Mutating a nanobody against small nuclear ribonucleoprotein E

The starting design is a nanobody modelled against small nuclear ribonucleoprotein E from Eumalacostraca.

Target: MSYAGKPKVQKVMVQPINLIFRYLQSRARVQVWLYENQNLRIEGHIIGFDEYMNVMLDQAEEVHMKKGTRKTVGRILLKGDNITLIQNSNPEIDVSGGL

Starting nanobody: QVQLQESGGGLVQAGGSLTLSCAVSGLTFSDADVGWFRQAPGKEREFVAAIERSGGRTYYTDSVKGRFTISRDNAKNTVFLQMNSLKPEDTAVYYCAARTYERVGGMWLALPDDYWGQGTQVTVSS

Structure prediction before any mutation:
């Protein structure tokens, strides 16, 4: 089945929510960059989300980039407006770029 | 009790084809997203492909795009992985996994327990 009403070559856009679904489906451990704290990232497995890009992570860790330390924080909710970037925690596995 | 049973693995020459099946019981199949993962010797388990419960969206890791096709048959409670143009690097144990979701407080939550099959061996000889 195709969506024949629109030329998909010219209008293919990767929506942010589709990337979250890809991480959910692939069971990827993600690293989340925070809007107002460049020295702290959160890693974990996505187990939930909503239409506002709020994301629930399980087995989460705080990653303190300057100190190089990690702190286990378990299951947390990240508010979507605090999220700058979500990526695979192993960038070599996610080498092809987008969808 | 939820059970996933893979079948269809075997030995195949490079360039050949196999179809894997994942029969799912013990849950409402139409509510489940189902995926395929594989683990080669000495490597971590990696994602291969997934299909949403609606059947509308499919997902593939880049190394299998264009060669593998995932599909589902809700009447048979079965998900299929058609593997074409097989390469020796596709050699692995292939696992299917199922996940269901709940709508809770405005969020879609994946249930915390994935259900996994026992695996089926695929060996691609050069």
């Amino acid at each position: 089945m195709s969506y024949a009403g629109k030329p998909k070559v010219q209008k293919v856009m990767v929506q942010p929510i589709n990337l979250i679904f890809r991480y959910l489906q692939s069971r990827a451990r993600v690293q989340v960059w925070l809007y107002e704290n460049q020295n702290l990232r959160i890693e974990g497995h996505i187990i939930g989300f909503d239409e506002y890009m709020n994301v629930m992570l399980d087995q989460a860790e705080e990653v303190h980039m300057k100190k190089g330390t990690r702190k286990t924080v378990g299951r947390i909710l990240l508010k979507g407006d605090n999220i700058t970037l979500i990526q695979n925690s192993n960038p070599e596995i996610d080498v092809s770029g987008g969808l | 009790q939820v059970q996933l049973q893979e079948s269809g693995g075997g030995l195949v020459q490079a360039g050949g084809s196999l179809t894997l099946s994942c029969a799912v019981s013990g849950l409402t199949f139409s509510d489940a997203d189902v995926g395929w993962f594989r683990q080669a010797p000495g490597k971590e388990r990696e994602f291969v492909a997934a299909i949403e419960r609606s059947g509308g969206r499919t997902y593939y890791t880049d190394s299998v795009k264009g060669r593998f096709t995932i599909s589902r048959d809700n009447a048979k409670n079965t998900v299929f992985l058609q593997m074409n143009s097989l390469k020796p690097e596709d050699t692995a144990v292939y696992y299917c996994a199922a996940r269901t979701y709940e709508r809770v407080g405005g969020m879609w939550l994946a249930l915390p327990d994935d259900y996994w099959g026992q695996g089926t061996q695929v060996t691609v000889s050069s």

All structures and binding outcomes here come from computation, not experiment. Numbering is sequential along each chain, not an antibody scheme.

The binder's CDR1, CDR2 and framework meet a target helix around F21 and Q25. CDR3 reaches the target's loop residue R27 and lies along the strand carrying I47 and F49. Each round mutates the reference, the best design so far, and is compared with it.

Round 1. Are Y59F in CDR2 and L109I in CDR3 likely to strengthen binding? Prediction: yes, likely. F59 sheds a hydroxyl but stays against target F21, R22 and Q25, while I109 adds target I47 to its M56 contact. Binder E52 gains target F21, although binder W108 loses its backbone hydrogen bond to target F49. Either mutation may improve the nonpolar fit, and both enter the reference.

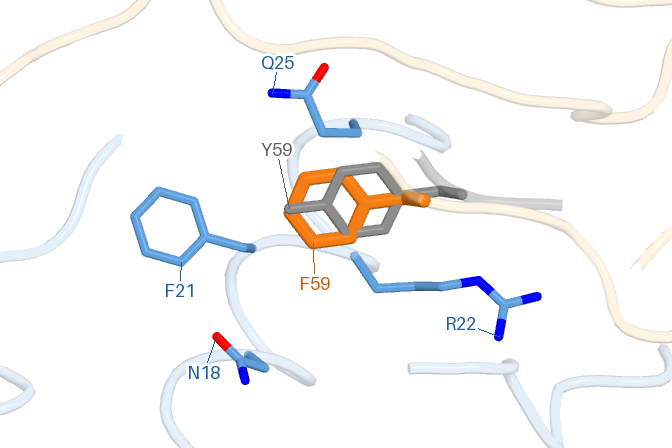
Y59F beside target F21, R22 and Q25, with the old side chain gray, the new orange and target residues blue. Throughout, dashed lines are the polar contacts of just the one model drawn; the description keeps to bonds found in a majority of the models.

Round 2. With D33P in CDR1 and R99N in CDR3, is binding tightened or loosened? Prediction: greatly loosened, by the look of it. D33 hydrogen-bonds to target Q25, and R99 to the backbone of target L24. Proline lacks the carboxylate and asparagine the reach, but the variant cannot be placed reliably, so the cause is uncertain.

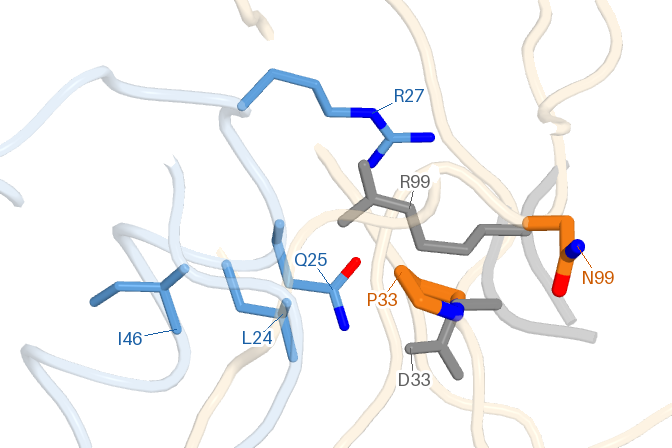
D33P and R99N overlaid on the reference pose, near target L24, Q25 and R27.

Round 3. Does binding rise after I109L and L111G in CDR3? Prediction: no, it falls. Leucine at 109 keeps target M56 but gives up I47, suggesting that isoleucine's branching fits better. Position 111 has no lasting target contact either way, though glycine could also slacken the loop.

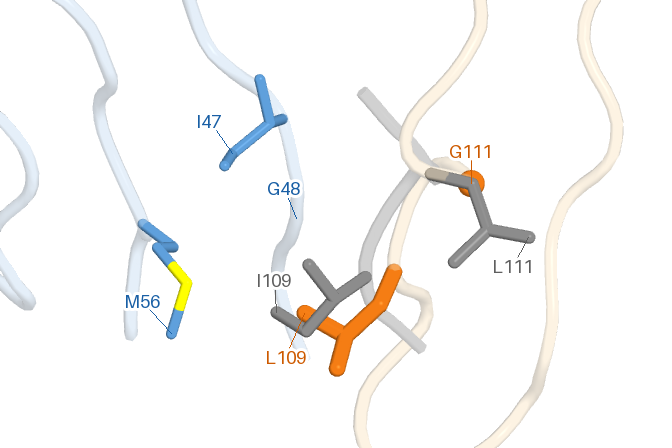
I109L and L111G with target I47, G48 and M56.

Round 4. Could A50S in CDR2 give the binder a tighter hold? Prediction: no, a looser hold. Serine keeps alanine's contact with target Q25 and adds a hydrogen bond to it. The contacts leave the decline unexplained; an extra bond is no guarantee of improvement.

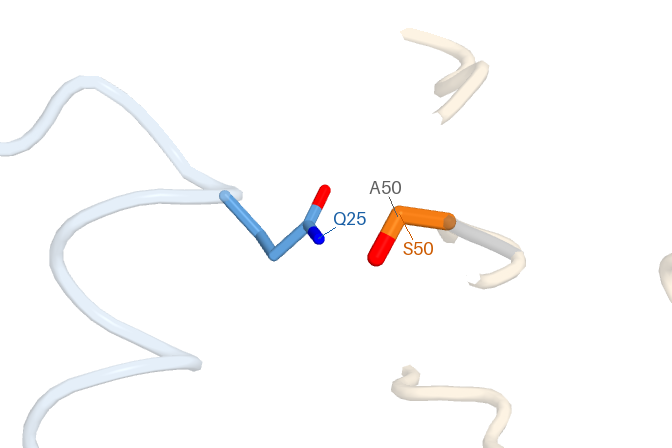
A50S beside target Q25, with the old binder overlaid on the new pose.

Round 5. Are R99Y and G106M in CDR3 likely to strengthen binding? Prediction: no, they probably weaken it sharply. Tyrosine replaces the flexible arginine lying against target R27, and methionine adds bulk where glycine grazes target D50. Either might fit poorly, but no trustworthy complex emerges to show it.

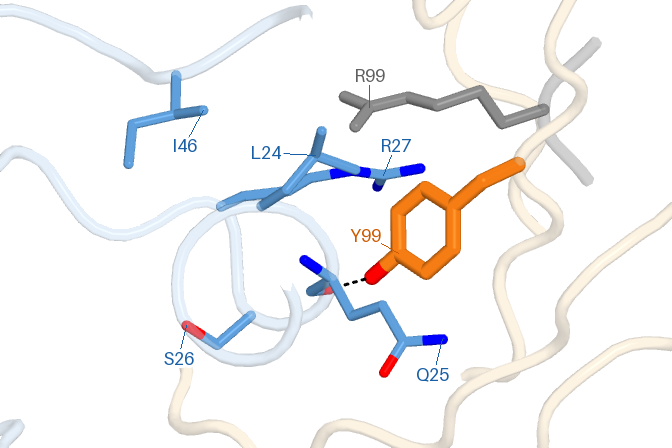
R99Y near target L24, Q25 and R27.

Round 6. Do F59I in CDR2 and R99Q in CDR3 tighten or loosen binding? Prediction: they appear to loosen it greatly. The binder shifts. I59 meets target N18 instead of F21, R22 and Q25, while Q99 only brushes target L24 and Q25. Binder D33 also loses its bond to target Q25. Both side chains may be too small to hold the original arrangement.

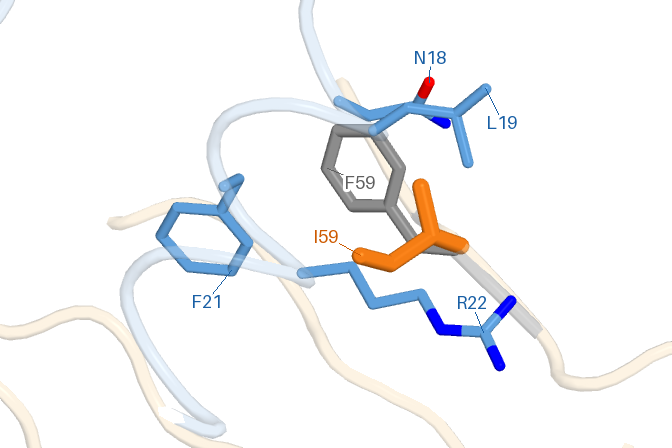
F59I near target N18, F21 and R22, with the old binder overlaid on the new pose.

Round 7. Determine whether binding rises after Y101L in CDR3. Prediction: yes, it rises. Tyrosine touches target L24, whereas leucine reaches both L24 and F21, and its compact, nonpolar shape plausibly suits that patch. Binder R103 gains a salt bridge to target E51, and binder W108 regains its backbone bond to target F49, although some packing around target Q25 is lost. Y101L joins the reference.

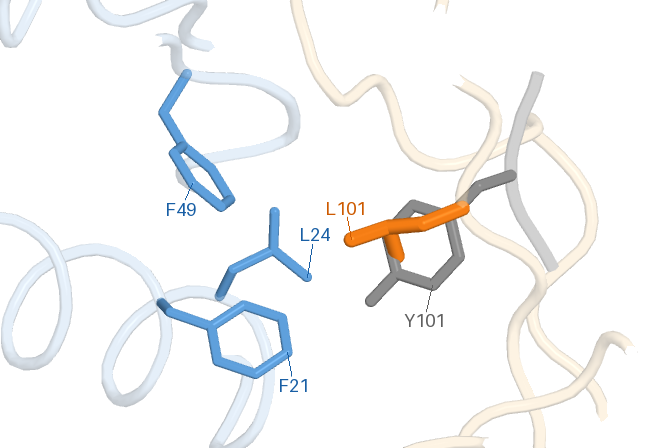
Y101L among target F21, L24 and F49, with the old binder overlaid on the new pose.

Round 8. Could A110L in CDR3 tighten the hold? Prediction: no, the hold loosens. Both residues touch target I47 and bond to it backbone to backbone, and packing around target Q25 even returns. The contacts offer no explanation, though a backbone bond needs no extra side-chain bulk.

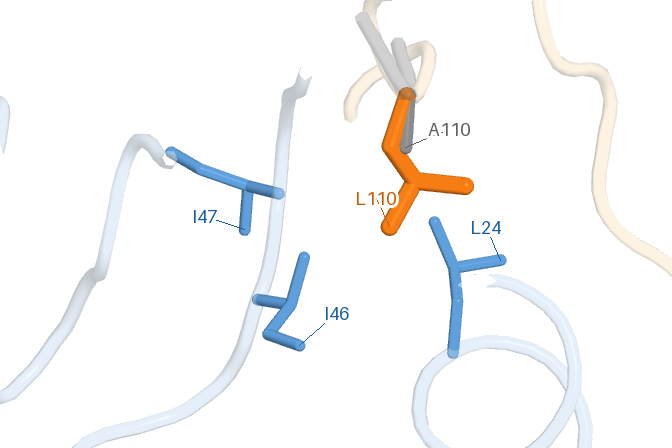
A110L with target L24, I46 and I47.

Round 9. Are A50S and R57K in CDR2 likely to strengthen binding? Prediction: yes, likely. S50 only skims target Q25, and K57 preserves arginine's hydrogen bond to target N18 and contact with F21. Binder F59 regains target Q25, and binder M107 adds target N54 and V55. Since A50S alone hurts an earlier reference, lysine may be responsible, but it is never tested separately. Both are carried forward.

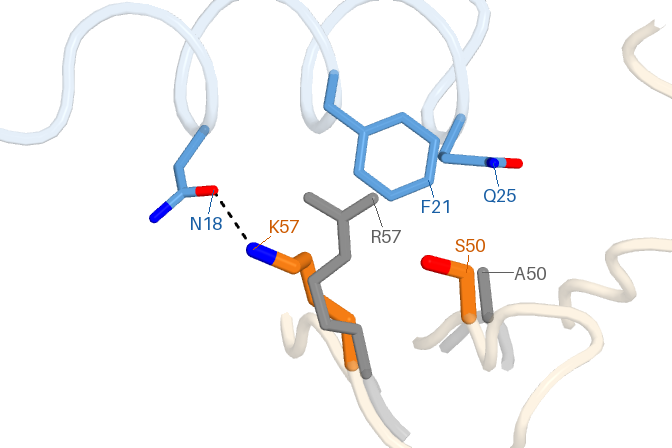
R57K and A50S with target N18, F21 and Q25.

Round 10. With A97W at the base of CDR3, is binding tightened or loosened? Prediction: much loosened, it seems. Alanine sits just within reach of target R27. The variant has no dependable placement, perhaps because this spot lacks room for tryptophan.

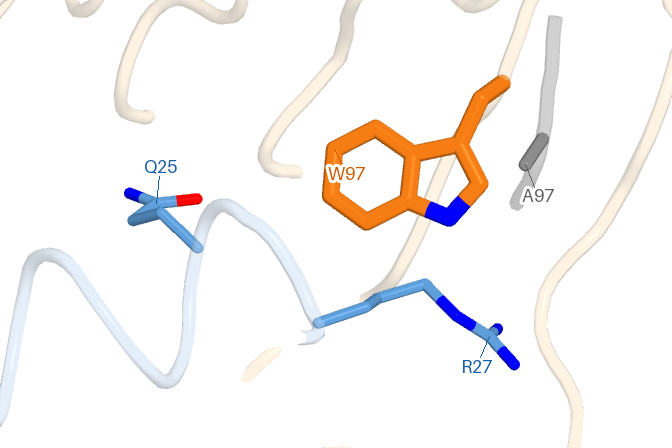
A97W near target Q25 and R27.

Round 11. Does binding rise after R99W in CDR3? Prediction: no, it falls steeply. Arginine lies against target R27 despite their shared charge, and tryptophan yields no credible complex. With asparagine, tyrosine and glutamine also faring badly in pairs, arginine's length and flexibility seem to outweigh any repulsion.

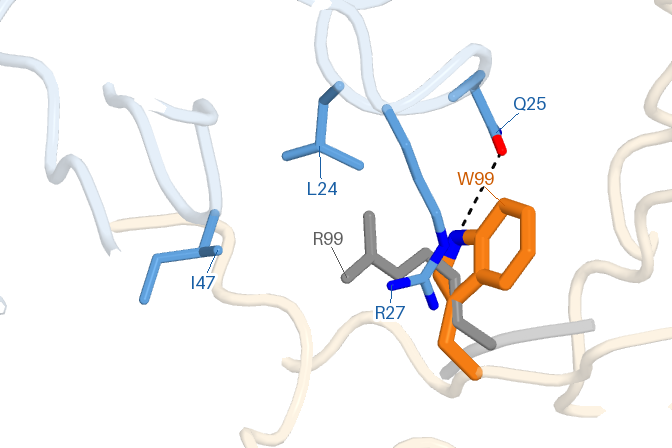
R99W near target L24, Q25 and R27.

Round 12. Could A97D and L101I in CDR3 give a tighter hold? Prediction: no, a far looser one. D97 forms a salt bridge with target R27 and I101 touches target F21 and L24, although binder K57 loses target F21. These mostly attractive contacts do not explain the drop. Position 97 may tolerate little beyond alanine.

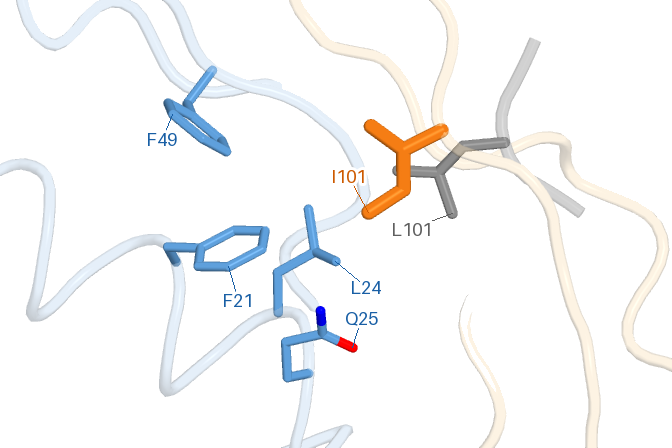
L101I among target F21, L24 and F49.

Round 13. Are D33F in CDR1 and F59Y in CDR2 likely to strengthen binding? Prediction: no, they probably weaken it greatly. F33 rests against target F21 and Q25 but cannot supply aspartate's hydrogen bond. Y59 loses target Q25, and binder K57 lets go of target N18 and F21. The added packing apparently cannot replace the polar links.

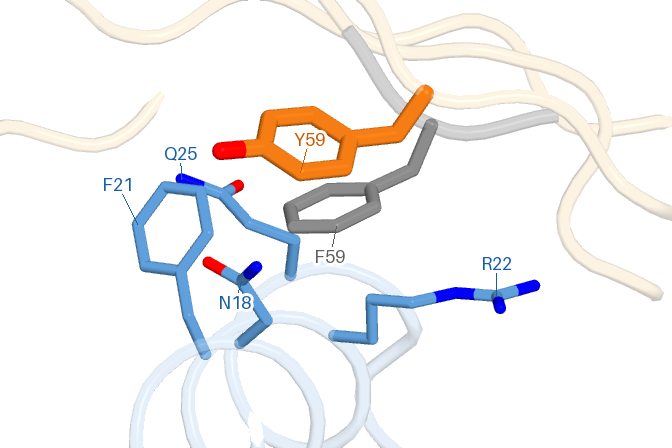
F59Y with target N18, F21, R22 and Q25.

Round 14. With D33A in CDR1 and W108Y in CDR3, is binding tightened or loosened? Prediction: severely loosened, by the look of it. The binder sits differently, and A33 has no hydrogen bond to target Q25. Y108 keeps the backbone bond to target F49 and adds contact with F21, making position 33 the likelier, though unproven, cause.

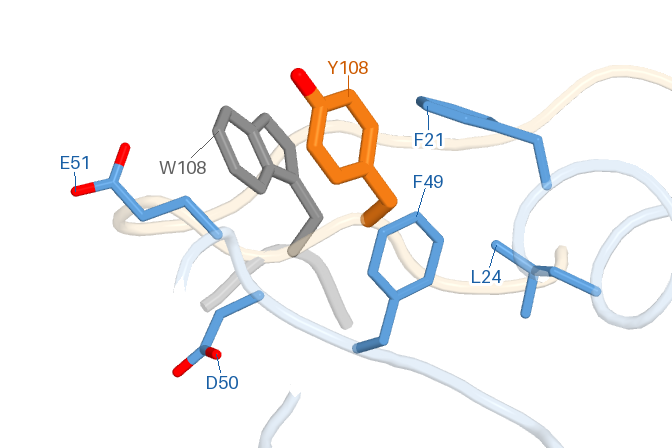
W108Y near target F21, F49 and D50.

Round 15. Determine whether binding rises after D33E in CDR1 and A97V in CDR3. Prediction: no, it falls a long way. Glutamate keeps the charge facing target Q25 but lengthens the side chain, while valine adds bulk near target R27. Either could spoil a close fit; the modelled complex is too uncertain to say.

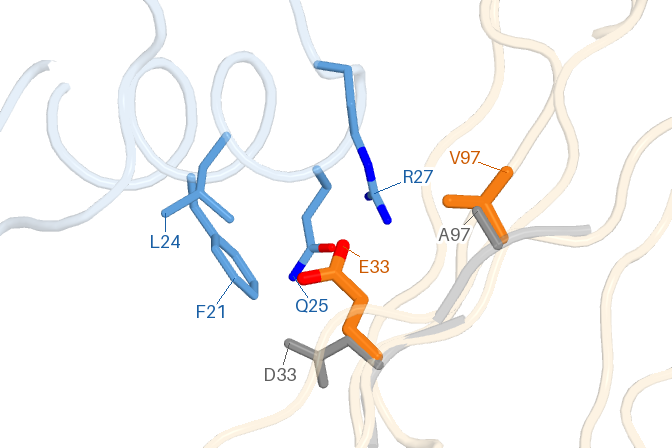
D33E and A97V overlaid on the reference pose, near target Q25 and R27.

Round 16. Could S50T in CDR2 and G106Y in CDR3 tighten the hold? Prediction: no, they loosen it. T50 still only grazes target Q25, and Y106 brushes target F49 and D50. Binder R103 loses its salt bridge to target E51, and binder M107 loses target N54, so replacing the flexible glycine may disturb the loop.

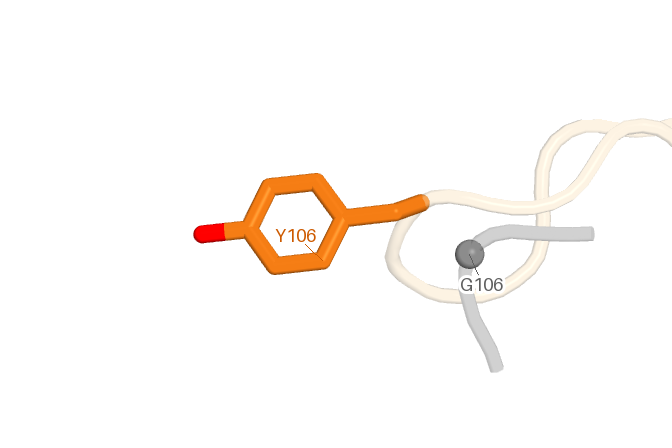
G106Y, with no target residue close enough to be drawn.

Round 17. Are L111F and D114N in CDR3 likely to strengthen binding? Prediction: no, they probably weaken it markedly. L111 makes no consistent target contact, but D114 forms a salt bridge with target R27, which neutral asparagine cannot do. The lost charge is the natural suspect, though the variant's position is unresolved.

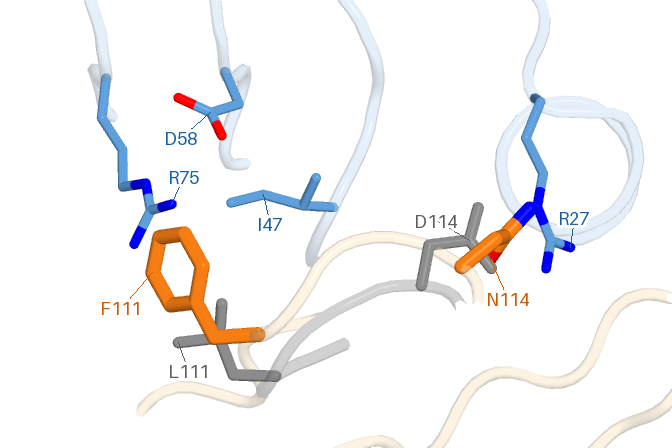
D114N and L111F overlaid on the reference pose, near target R27 and I47.

Round 18. Do D33A in CDR1 and K57R in CDR2 tighten or loosen binding? Prediction: they seem to loosen it greatly. In a different pose, A33 touches target Q25 without bonding, and R57 trades target N18 and F21 for a salt bridge to D94 and a like-charge approach to R22. Earlier references accommodate R57, which points toward D33A.

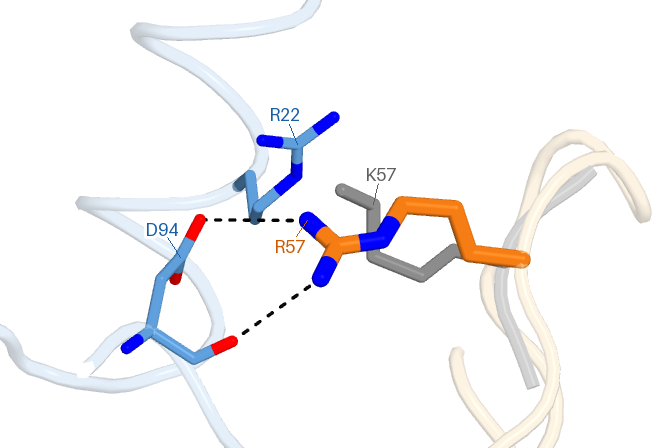
K57R near target R22 and D94, with the old binder overlaid on the new pose.

Round 19. Does binding rise after F59Y in CDR2 and R103P in CDR3? Prediction: no, it falls. Proline gives up the salt bridge to target E51, and the binder shifts. As in round 13, Y59 loses target Q25 and binder K57 loses target N18 and F21, hinting that the hydroxyl fits poorly.

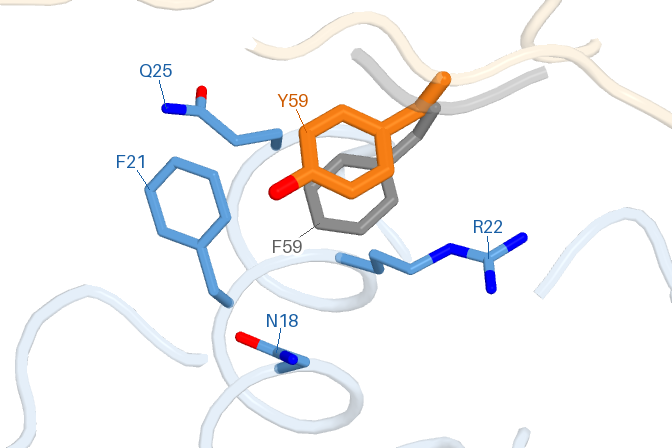
F59Y beside target N18, F21, R22 and Q25.

The best design comes from round 9 and carries A50S, R57K, Y59F, Y101L and L109I. Its interface is modelled with confidence, and it is predicted to bind far better than the start.

Final nanobody: QVQLQESGGGLVQAGGSLTLSCAVSGLTFSDADVGWFRQAPGKEREFVASIERSGGKTFYTDSVKGRFTISRDNAKNTVFLQMNSLKPEDTAVYYCAARTLERVGGMWIALPDDYWGQGTQVTVSS

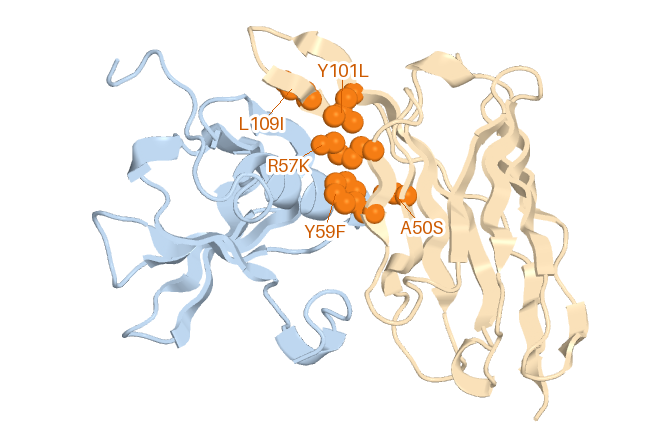
The final complex, target pale blue and binder pale orange, with side chains that differ from the start as orange spheres.

Along the target's helix, the predictions favor binder D33 as a short hydrogen-bond partner for Q25, with nonpolar F59 and L101 covering target F21 and L24. Binder K57 supplies a long, polar link to target N18. Around target R27, they favor flexible R99, acidic D114 and small A97 on the binder.

Along the target's strands, they favor hydrophobic binder residues M107 and I109, with W108 and A110 pairing backbones with target F49 and I47. Binder R103 offers a positive charge to target E51.

The predictions argue against replacing binder D33 or R99, enlarging A97 or A110, or removing the charge at 114. Evidence from paired mutations is less certain, and a new hydrogen bond or salt bridge is not enough by itself to expect tighter binding.